# Reshaping a minibinder for a DUF2116 Zn-ribbon protein

We start with a helical binder of 88 residues, resting across a patch of strands and a neighbouring helix on its target, a DUF2116 family Zn-ribbon domain-containing protein from a Flavobacteriaceae bacterium. Every structure and outcome here is a computer prediction, with nothing measured in a lab.

Our target: MIQFCVQCEQELRGRIDKRFCSDSCRTQYHNEANRTRNQRFNHFHRQLKRNYAILKTFVRKGKSKVHLRELWLLGFDSTKVTGVKLAKTEKIIFELYDLTYRISDKNQIEFEKTSLTKSQLWPSNYSKKI

Our starting design: MSLKEILIQMIRNIVDTGGAYFGININVLITIVEKLLNNGSGEDLAEELLDALRQLEREAVDEEEREYFREKREQLERIYREARRRRQ

This is the structural model for those sequences.
Amino acid sequence: MIQFCVQCEQELRGRIDKRFCSDSCRTQYHNEANRTRNQRFNHFHRQLKRNYAILKTFVRKGKSKVHLRELWLLGFDSTKVTGVKLAKTEKIIFELYDLTYRISDKNQIEFEKTSLTKSQLWPSNYSKKI
Amino acid sequence: MSLKEILIQMIRNIVDTGGAYFGININVLITIVEKLLNNGSGEDLAEELLDALRQLEREAVDEEEREYFREKREQLERIYREARRRRQ
């Protein structure tokens, strides 16, 4: 029985269970199987970076609260965060890299005090402490 | 956009990334839904998360991933079924 490389379709020699002619073909095959997933992930990752840059401008100005409408006008997408957790008070806490915040009934992002303290630029802001 | 609508869209974002959405833990979402259901709300979120898990299970790239999403779907189904029983 003649076997062919799954990726490039060249004839294979050797063991009957050999599937790829090279590590390159094996890697390419797996990369292509996940291509759509990677494209969707990269799209969301770009929006995450934009959201972070937007929120950091308000945090650096010392704002503890910002209305979602202000953020949306700047291109903020409130559906994209790096994490979600449930506080002991059963409030939903959103995480966006090193920022943590909640969304109030008044449609405001309210930064958690930890985000404001950890984001302060006085000399303890070394990467290992984040 | 309300907090519920944001959470629903976040669930849909998980589907769009094949479960690889950066930092969102399906276990946390299940816990949030469980808490809401125990408080008499959250049926819309539960149904959306179940639909998402079903789709992730169908589209899984290998058996390990399929088994993971199956286990999470079955877990959420038990939680939802129990919550509905308590309301009767």

The binder's first helix lays Leu3, Leu7 and Met10 against target Phe94 and runs past the target's Ser78–Val81 loop. Its second helix covers target Val84, Leu86 and Ile92. We call the best design so far the template, and it stays in place until a trial improves on it.

## Trial 1: M10F+I14L

In the first helix, Met10 touches target Thr79, Val81 and Phe94, while Ile14 has no regular partner on the target. M10F+I14L is predicted to be very detrimental to binding, relative to the template. No reliable placement emerges, so we have no new contacts to read. A rigid ring may fit poorly where methionine bends, but either change could be responsible.

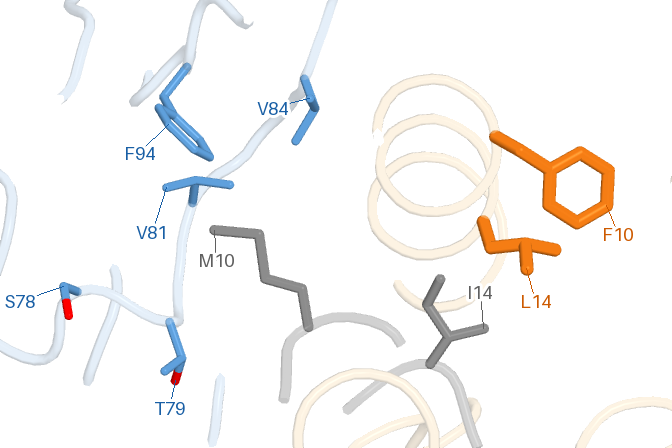
M10F+I14L laid onto the template's pose near target Thr79, Val81 and Phe94, with old side chains gray, new ones orange and target residues blue. Each close-up shows one of several predicted models, with close polar atoms joined by dashes; only those that persist from model to model count as bonds in the text.

## Trial 2: L7I+I32S

Binder Leu7 rests on target Phe94, and binder Ile32 on target Leu86 and Ile92. The prediction places L7I+I32S far below the template. Ile7 keeps its partner and adds target Ile92, but Ser32 only grazes the strands. Lost hydrophobic cover at 32 is a plausible cause, though the pair doesn't isolate it.

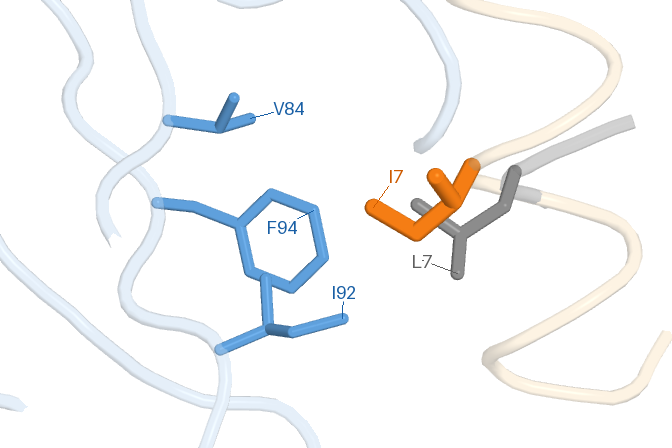
L7I beside target Val84, Ile92 and Phe94.

## Trial 3: I6V+A20Q

Binder Ile6 lies against target Ser78, while Ala20, in a binder loop, makes no lasting contact. Carrying I6V+A20Q, the binder is expected to underperform the template. Val6 touches target Ser78 and Ile103, and Gln20 skims target Arg37 and Phe41. These contacts don't explain the decline.

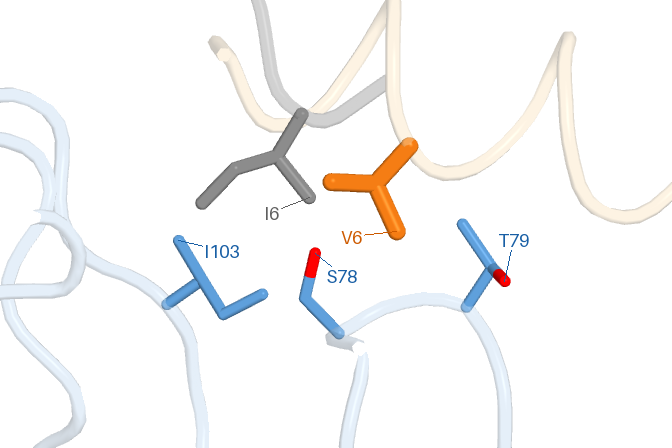
I6V beside target Ser78, Thr79 and Ile103.

## Trial 4: I6Q

Now Ile6, the neighbour of target Ser78, changes alone. We flag I6Q as probably looser than the template in the prediction. Gln6 hydrogen-bonds to target Ser78, including its backbone, and reaches target Phe94. Those bonds may not repay the cost of pulling an amide out of water.

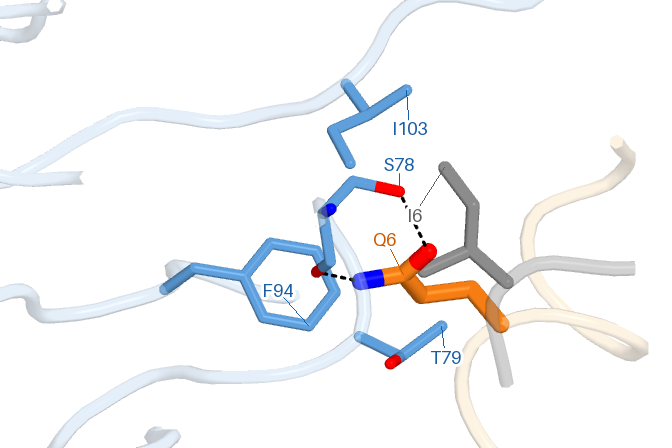
I6Q among target Ser78, Thr79, Phe94 and Ile103.

## Trial 5: L7F

Next, Leu7, which leans on target Phe94, becomes aromatic. Relative to the template, L7F is predicted to harm binding. The ring meets target Val84 and Ile92 instead, and binder Ile24 loses target Val84. That rearranged packing may be a poor trade in this template.

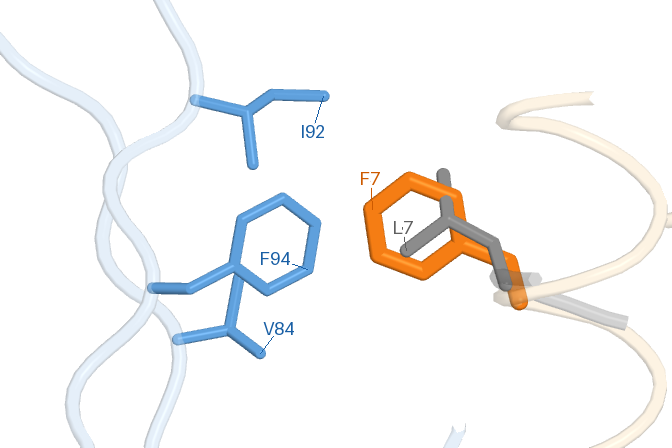
L7F beside target Val84, Ile92 and Phe94.

## Trial 6: I24F+I32V

In the binder's second helix, Ile24 touches target Val84, while Ile32 spans target Leu86 and Ile92. The calculation puts I24F+I32V below the template. Phe24 merely brushes target Thr82, and Val32 keeps only target Leu86. Thinner coverage of the strands, at either position, may account for it.

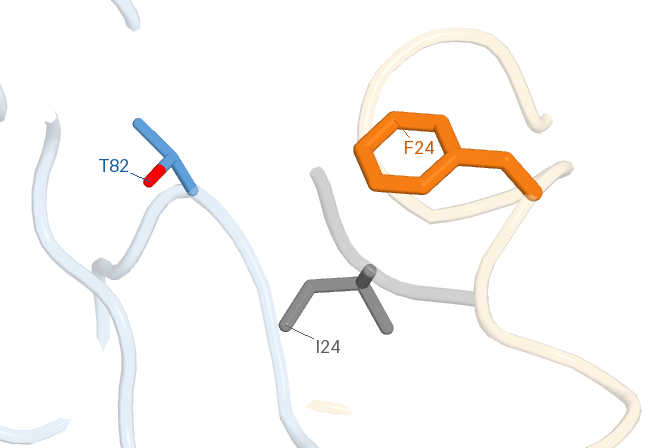
I24F near target Thr82, with the old binder laid onto the new pose.

## Trial 7: Q9G

Gln9, in the first helix, sits against target Thr79, and glycine removes its side chain. With Q9G, the binder is predicted to outperform the template, so we carry the change forward. Gly9 hardly reaches that threonine, but binder Ile6 gains target Phe94 and binder Met10 gains target Val84. Less bulk may let the helix settle closer.

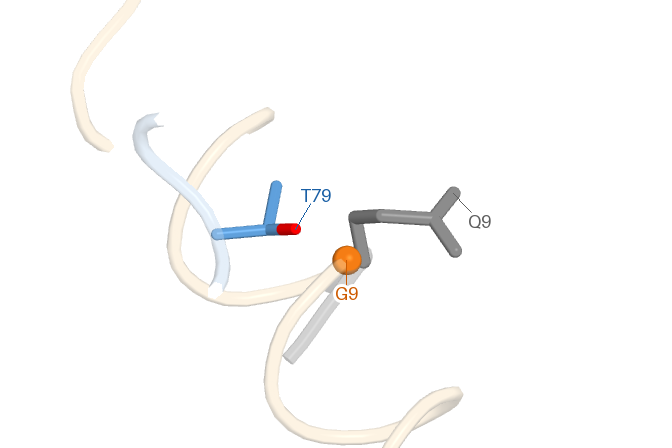
Q9G next to target Thr79.

## Trial 8: Y21F+V28G

The binder's loop residue Tyr21 touches target Phe44 and hydrogen-bonds to the backbone of target Val81. Binder Val28 rests on target Val84 and Lys85. Our computed verdict on Y21F+V28G is probably tighter, and both changes join the template.

Phe21 gives up the hydrogen bond and nestles among target Phe41, Phe44 and Leu48. Gly28 makes little contact, but binder Leu29 and Thr31 now reach target Val84 and Leu86, respectively. An oily home for the ring and a closer second helix could each contribute.

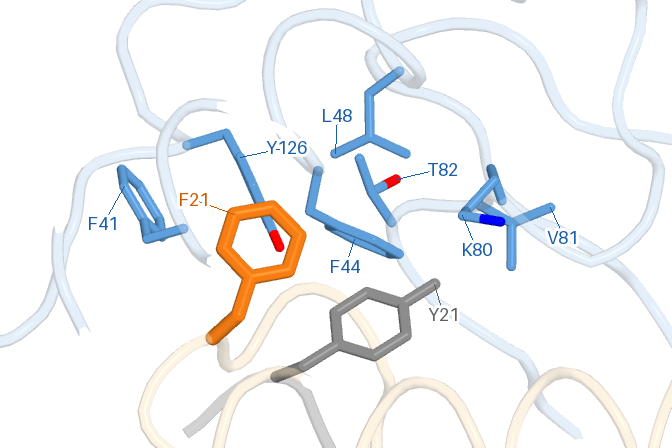
Y21F with target residues including Phe41, Phe44, Leu48 and Val81.

## Trial 9: I24Y

In this template, Ile24 only grazes target Thr82. I24Y is predicted to be roughly neutral for binding, so isoleucine stays. Tyr24 grazes the same residue, suggesting that this position now contributes little.

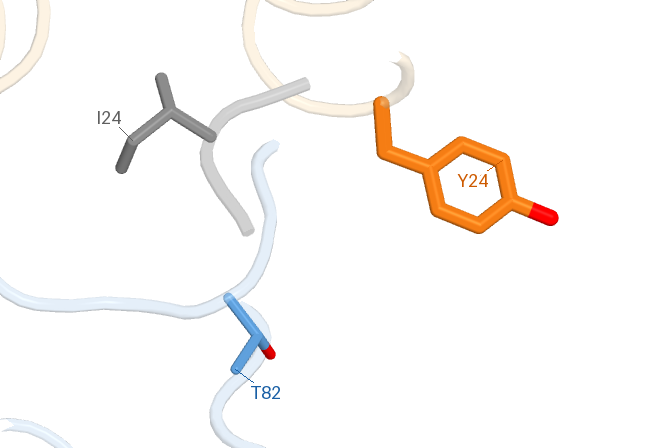
I24Y near target Thr82, with the old binder laid onto the new pose.

## Trial 10: I32V

Binder Ile32 now covers target Val84, Leu86 and Ile92. The prediction places I32V about level with the template, and we leave it behind. Valine keeps all three partners, which probably makes the missing carbon affordable here.

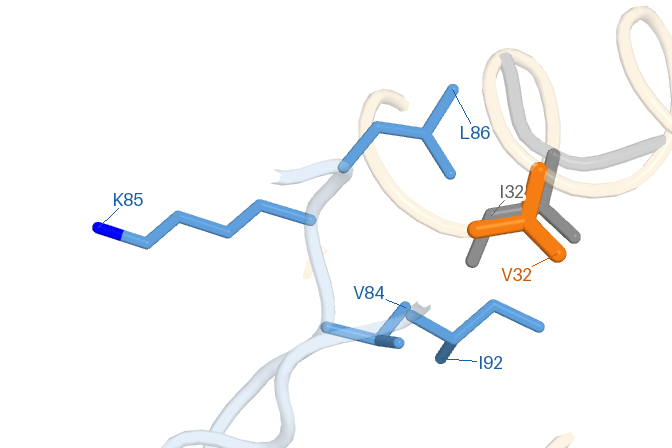
I32V against target Val84, Lys85, Leu86 and Ile92.

## Trial 11: N13D

Binder Asn13 touches target Phe44 and Lys80 and hydrogen-bonds to target Thr79, including its backbone. The binder carrying N13D is expected to bind less well than the template. Asp13 gains a salt bridge to target Lys80 but loses the bonds to the threonine. Aspartate lacks asparagine's hydrogen-bond donor, and an ion pair apparently doesn't compensate.

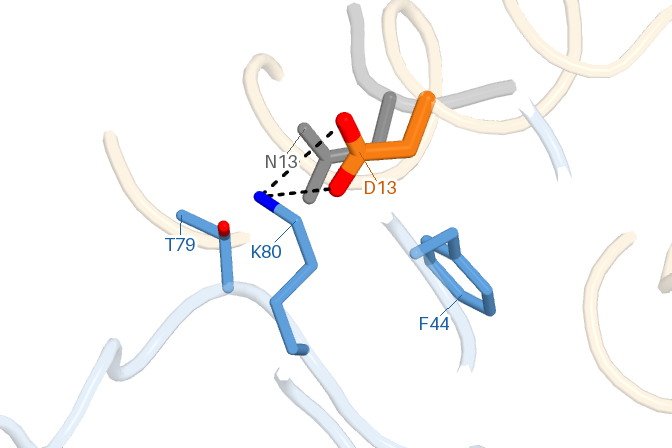
N13D among target Phe44, Thr79 and Lys80.

## Trial 12: I6F+L29R

Binder Ile6 contacts target Ser78 and Phe94, and binder Leu29 contacts target Val84. We flag I6F+L29R as probably much looser than the template, as modelled. The complex has no trustworthy arrangement. Crowding at 6, or a charge against a hydrophobic strand at 29, would be a reasonable guess.

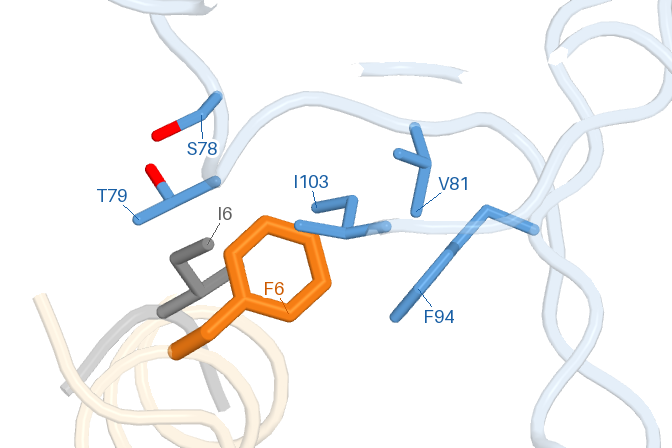
I6F with target residues including Ser78, Phe94 and Ile103.

## Trial 13: F21E+I32W

Binder Phe21 sits among target Phe41, Phe44 and Leu48, while binder Ile32 covers target Val84, Leu86 and Ile92. Relative to the template, F21E+I32W is predicted to be highly detrimental. The binder shifts, Glu21 finds no stable partner, and Trp32 loses target Val84. A carboxylate probably suits the oily patch badly, though tryptophan's bulk may share the blame.

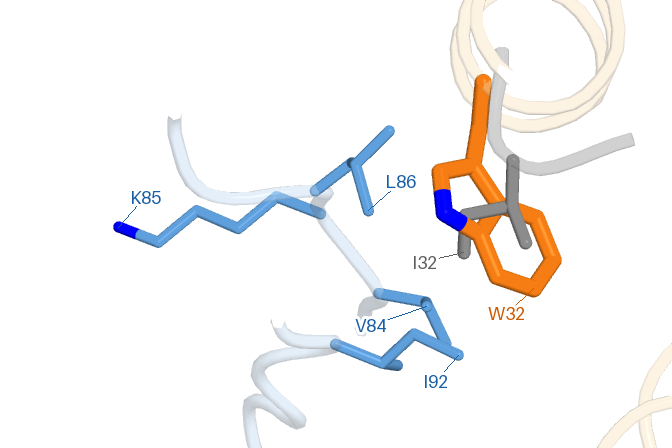
I32W against target Val84, Lys85, Leu86 and Ile92.

## Trial 14: I6S

We return to Ile6, lying against target Ser78 and Phe94. The calculation ranks I6S below the template. Ser6 hydrogen-bonds to target Ser78 but lets go of target Phe94. As with glutamine, a polar bond seems a poor substitute for isoleucine's hydrophobic bulk.

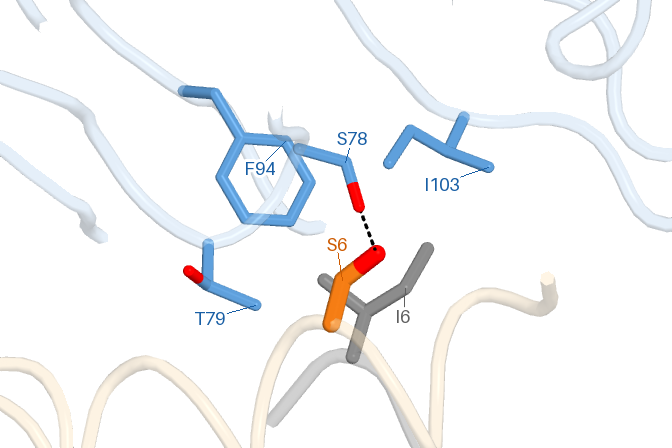
I6S among target Ser78, Thr79, Phe94 and Ile103.

## Trial 15: L3M+K35V

Binder Leu3 touches target Ile92 and Phe94. Binder Lys35 lies along target Leu86 and forms a salt bridge with target Glu90. With L3M+K35V, predicted binding roughly matches the template's, and neither change is kept. Both new residues retain the old packing partners. The salt bridge disappears, perhaps offset by a new hydrogen bond from binder Asn39 to target Glu90.

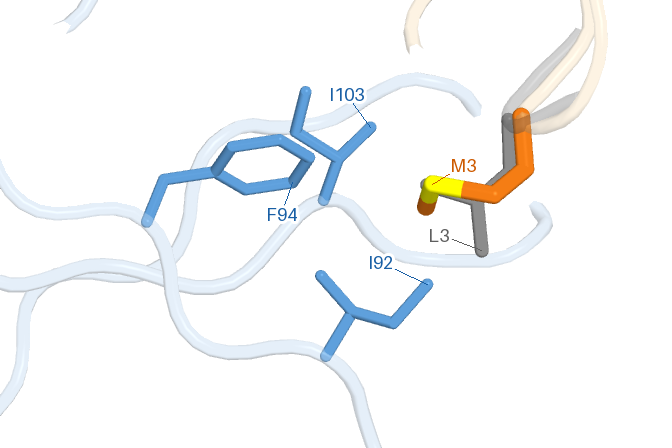
L3M beside target Ile92, Phe94 and Ile103.

## Trial 16: L7F+K35R

Binder Leu7 touches target Phe94, and binder Lys35 meets target Leu86 and Glu90. In the prediction, L7F+K35R is probably indistinguishable from the template, which stands. Arg35 preserves the salt bridge. Phe7 reaches target Ile92 and this time keeps target Phe94, which may be why it is tolerated, although both the template and the accompanying change differ from trial 5.

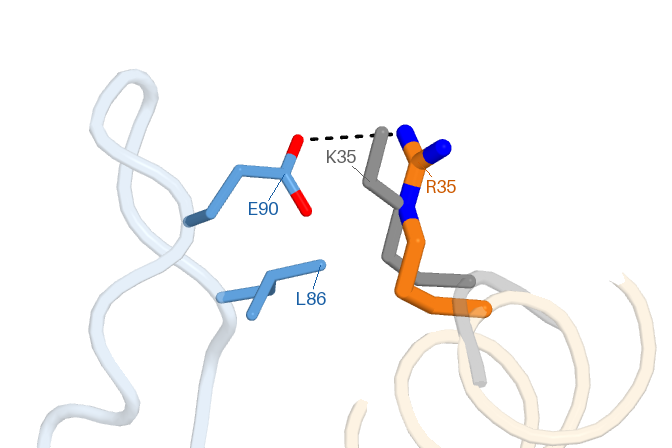
K35R beside target Leu86 and Glu90.

## Trial 17: M10I+D16H

Binder Met10 contacts target Thr79, Val81, Val84 and Phe94, while the backbone of binder Asp16 hydrogen-bonds to target Arg40. M10I+D16H is predicted to benefit binding relative to the template, and both changes are kept. Ile10 holds every partner except target Val84, and His16 rests against target Arg40 in place of the hydrogen bond. A less flexible side chain at 10 or ring packing at 16 could help, but we can't separate them.

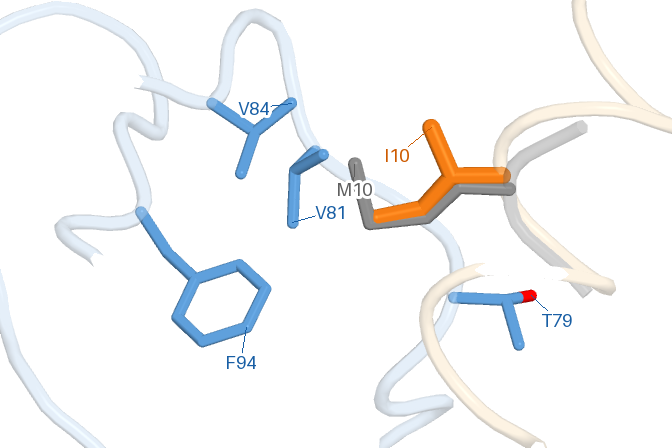
M10I among target Thr79, Val81, Val84 and Phe94.

## Q9G+M10I+D16H+Y21F+V28G together

This is our best design overall, predicted to bind far better than the start, with a confidently modelled interface.

Its sequence: MSLKEILIGIIRNIVHTGGAFFGININGLITIVEKLLNNGSGEDLAEELLDALRQLEREAVDEEEREYFREKREQLERIYREARRRRQ

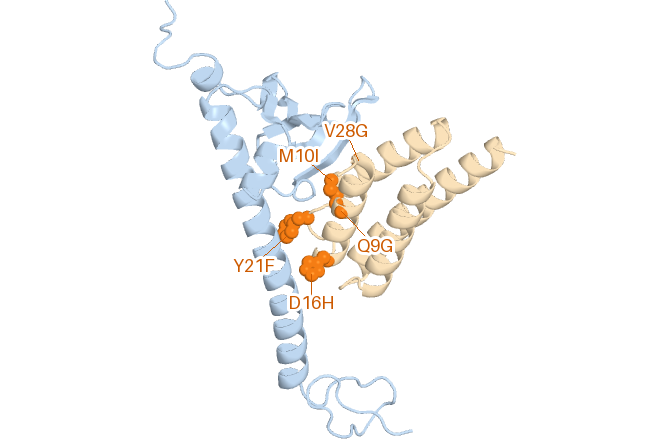
The whole final complex, with the target pale blue, the binder pale orange and side chains that differ from the start as orange spheres.

So what does this target want? The predictions favor hydrophobic side chains at binder positions 3, 6 and 10, around target Phe94, and medium-sized aliphatic ones at 29 and 32, over target Val84, Leu86 and Ile92. At 32, valine serves about as well as isoleucine. They favor glycine at 9 and, as a pair, glycine at 28 with phenylalanine at 21, the ring facing target Phe41. Isoleucine at 10 and histidine at 16 are likewise supported only together.

Among polar contacts, the predictions favor asparagine at 13, bonded to target Thr79, while the salt bridge from 35 looks replaceable. They argue against aspartate at 13 and polar residues at 6. With less certainty, because these changes come in pairs, they also warn against large rings at 6, 10 and 32, serine at 32, and charges at 21 or 29.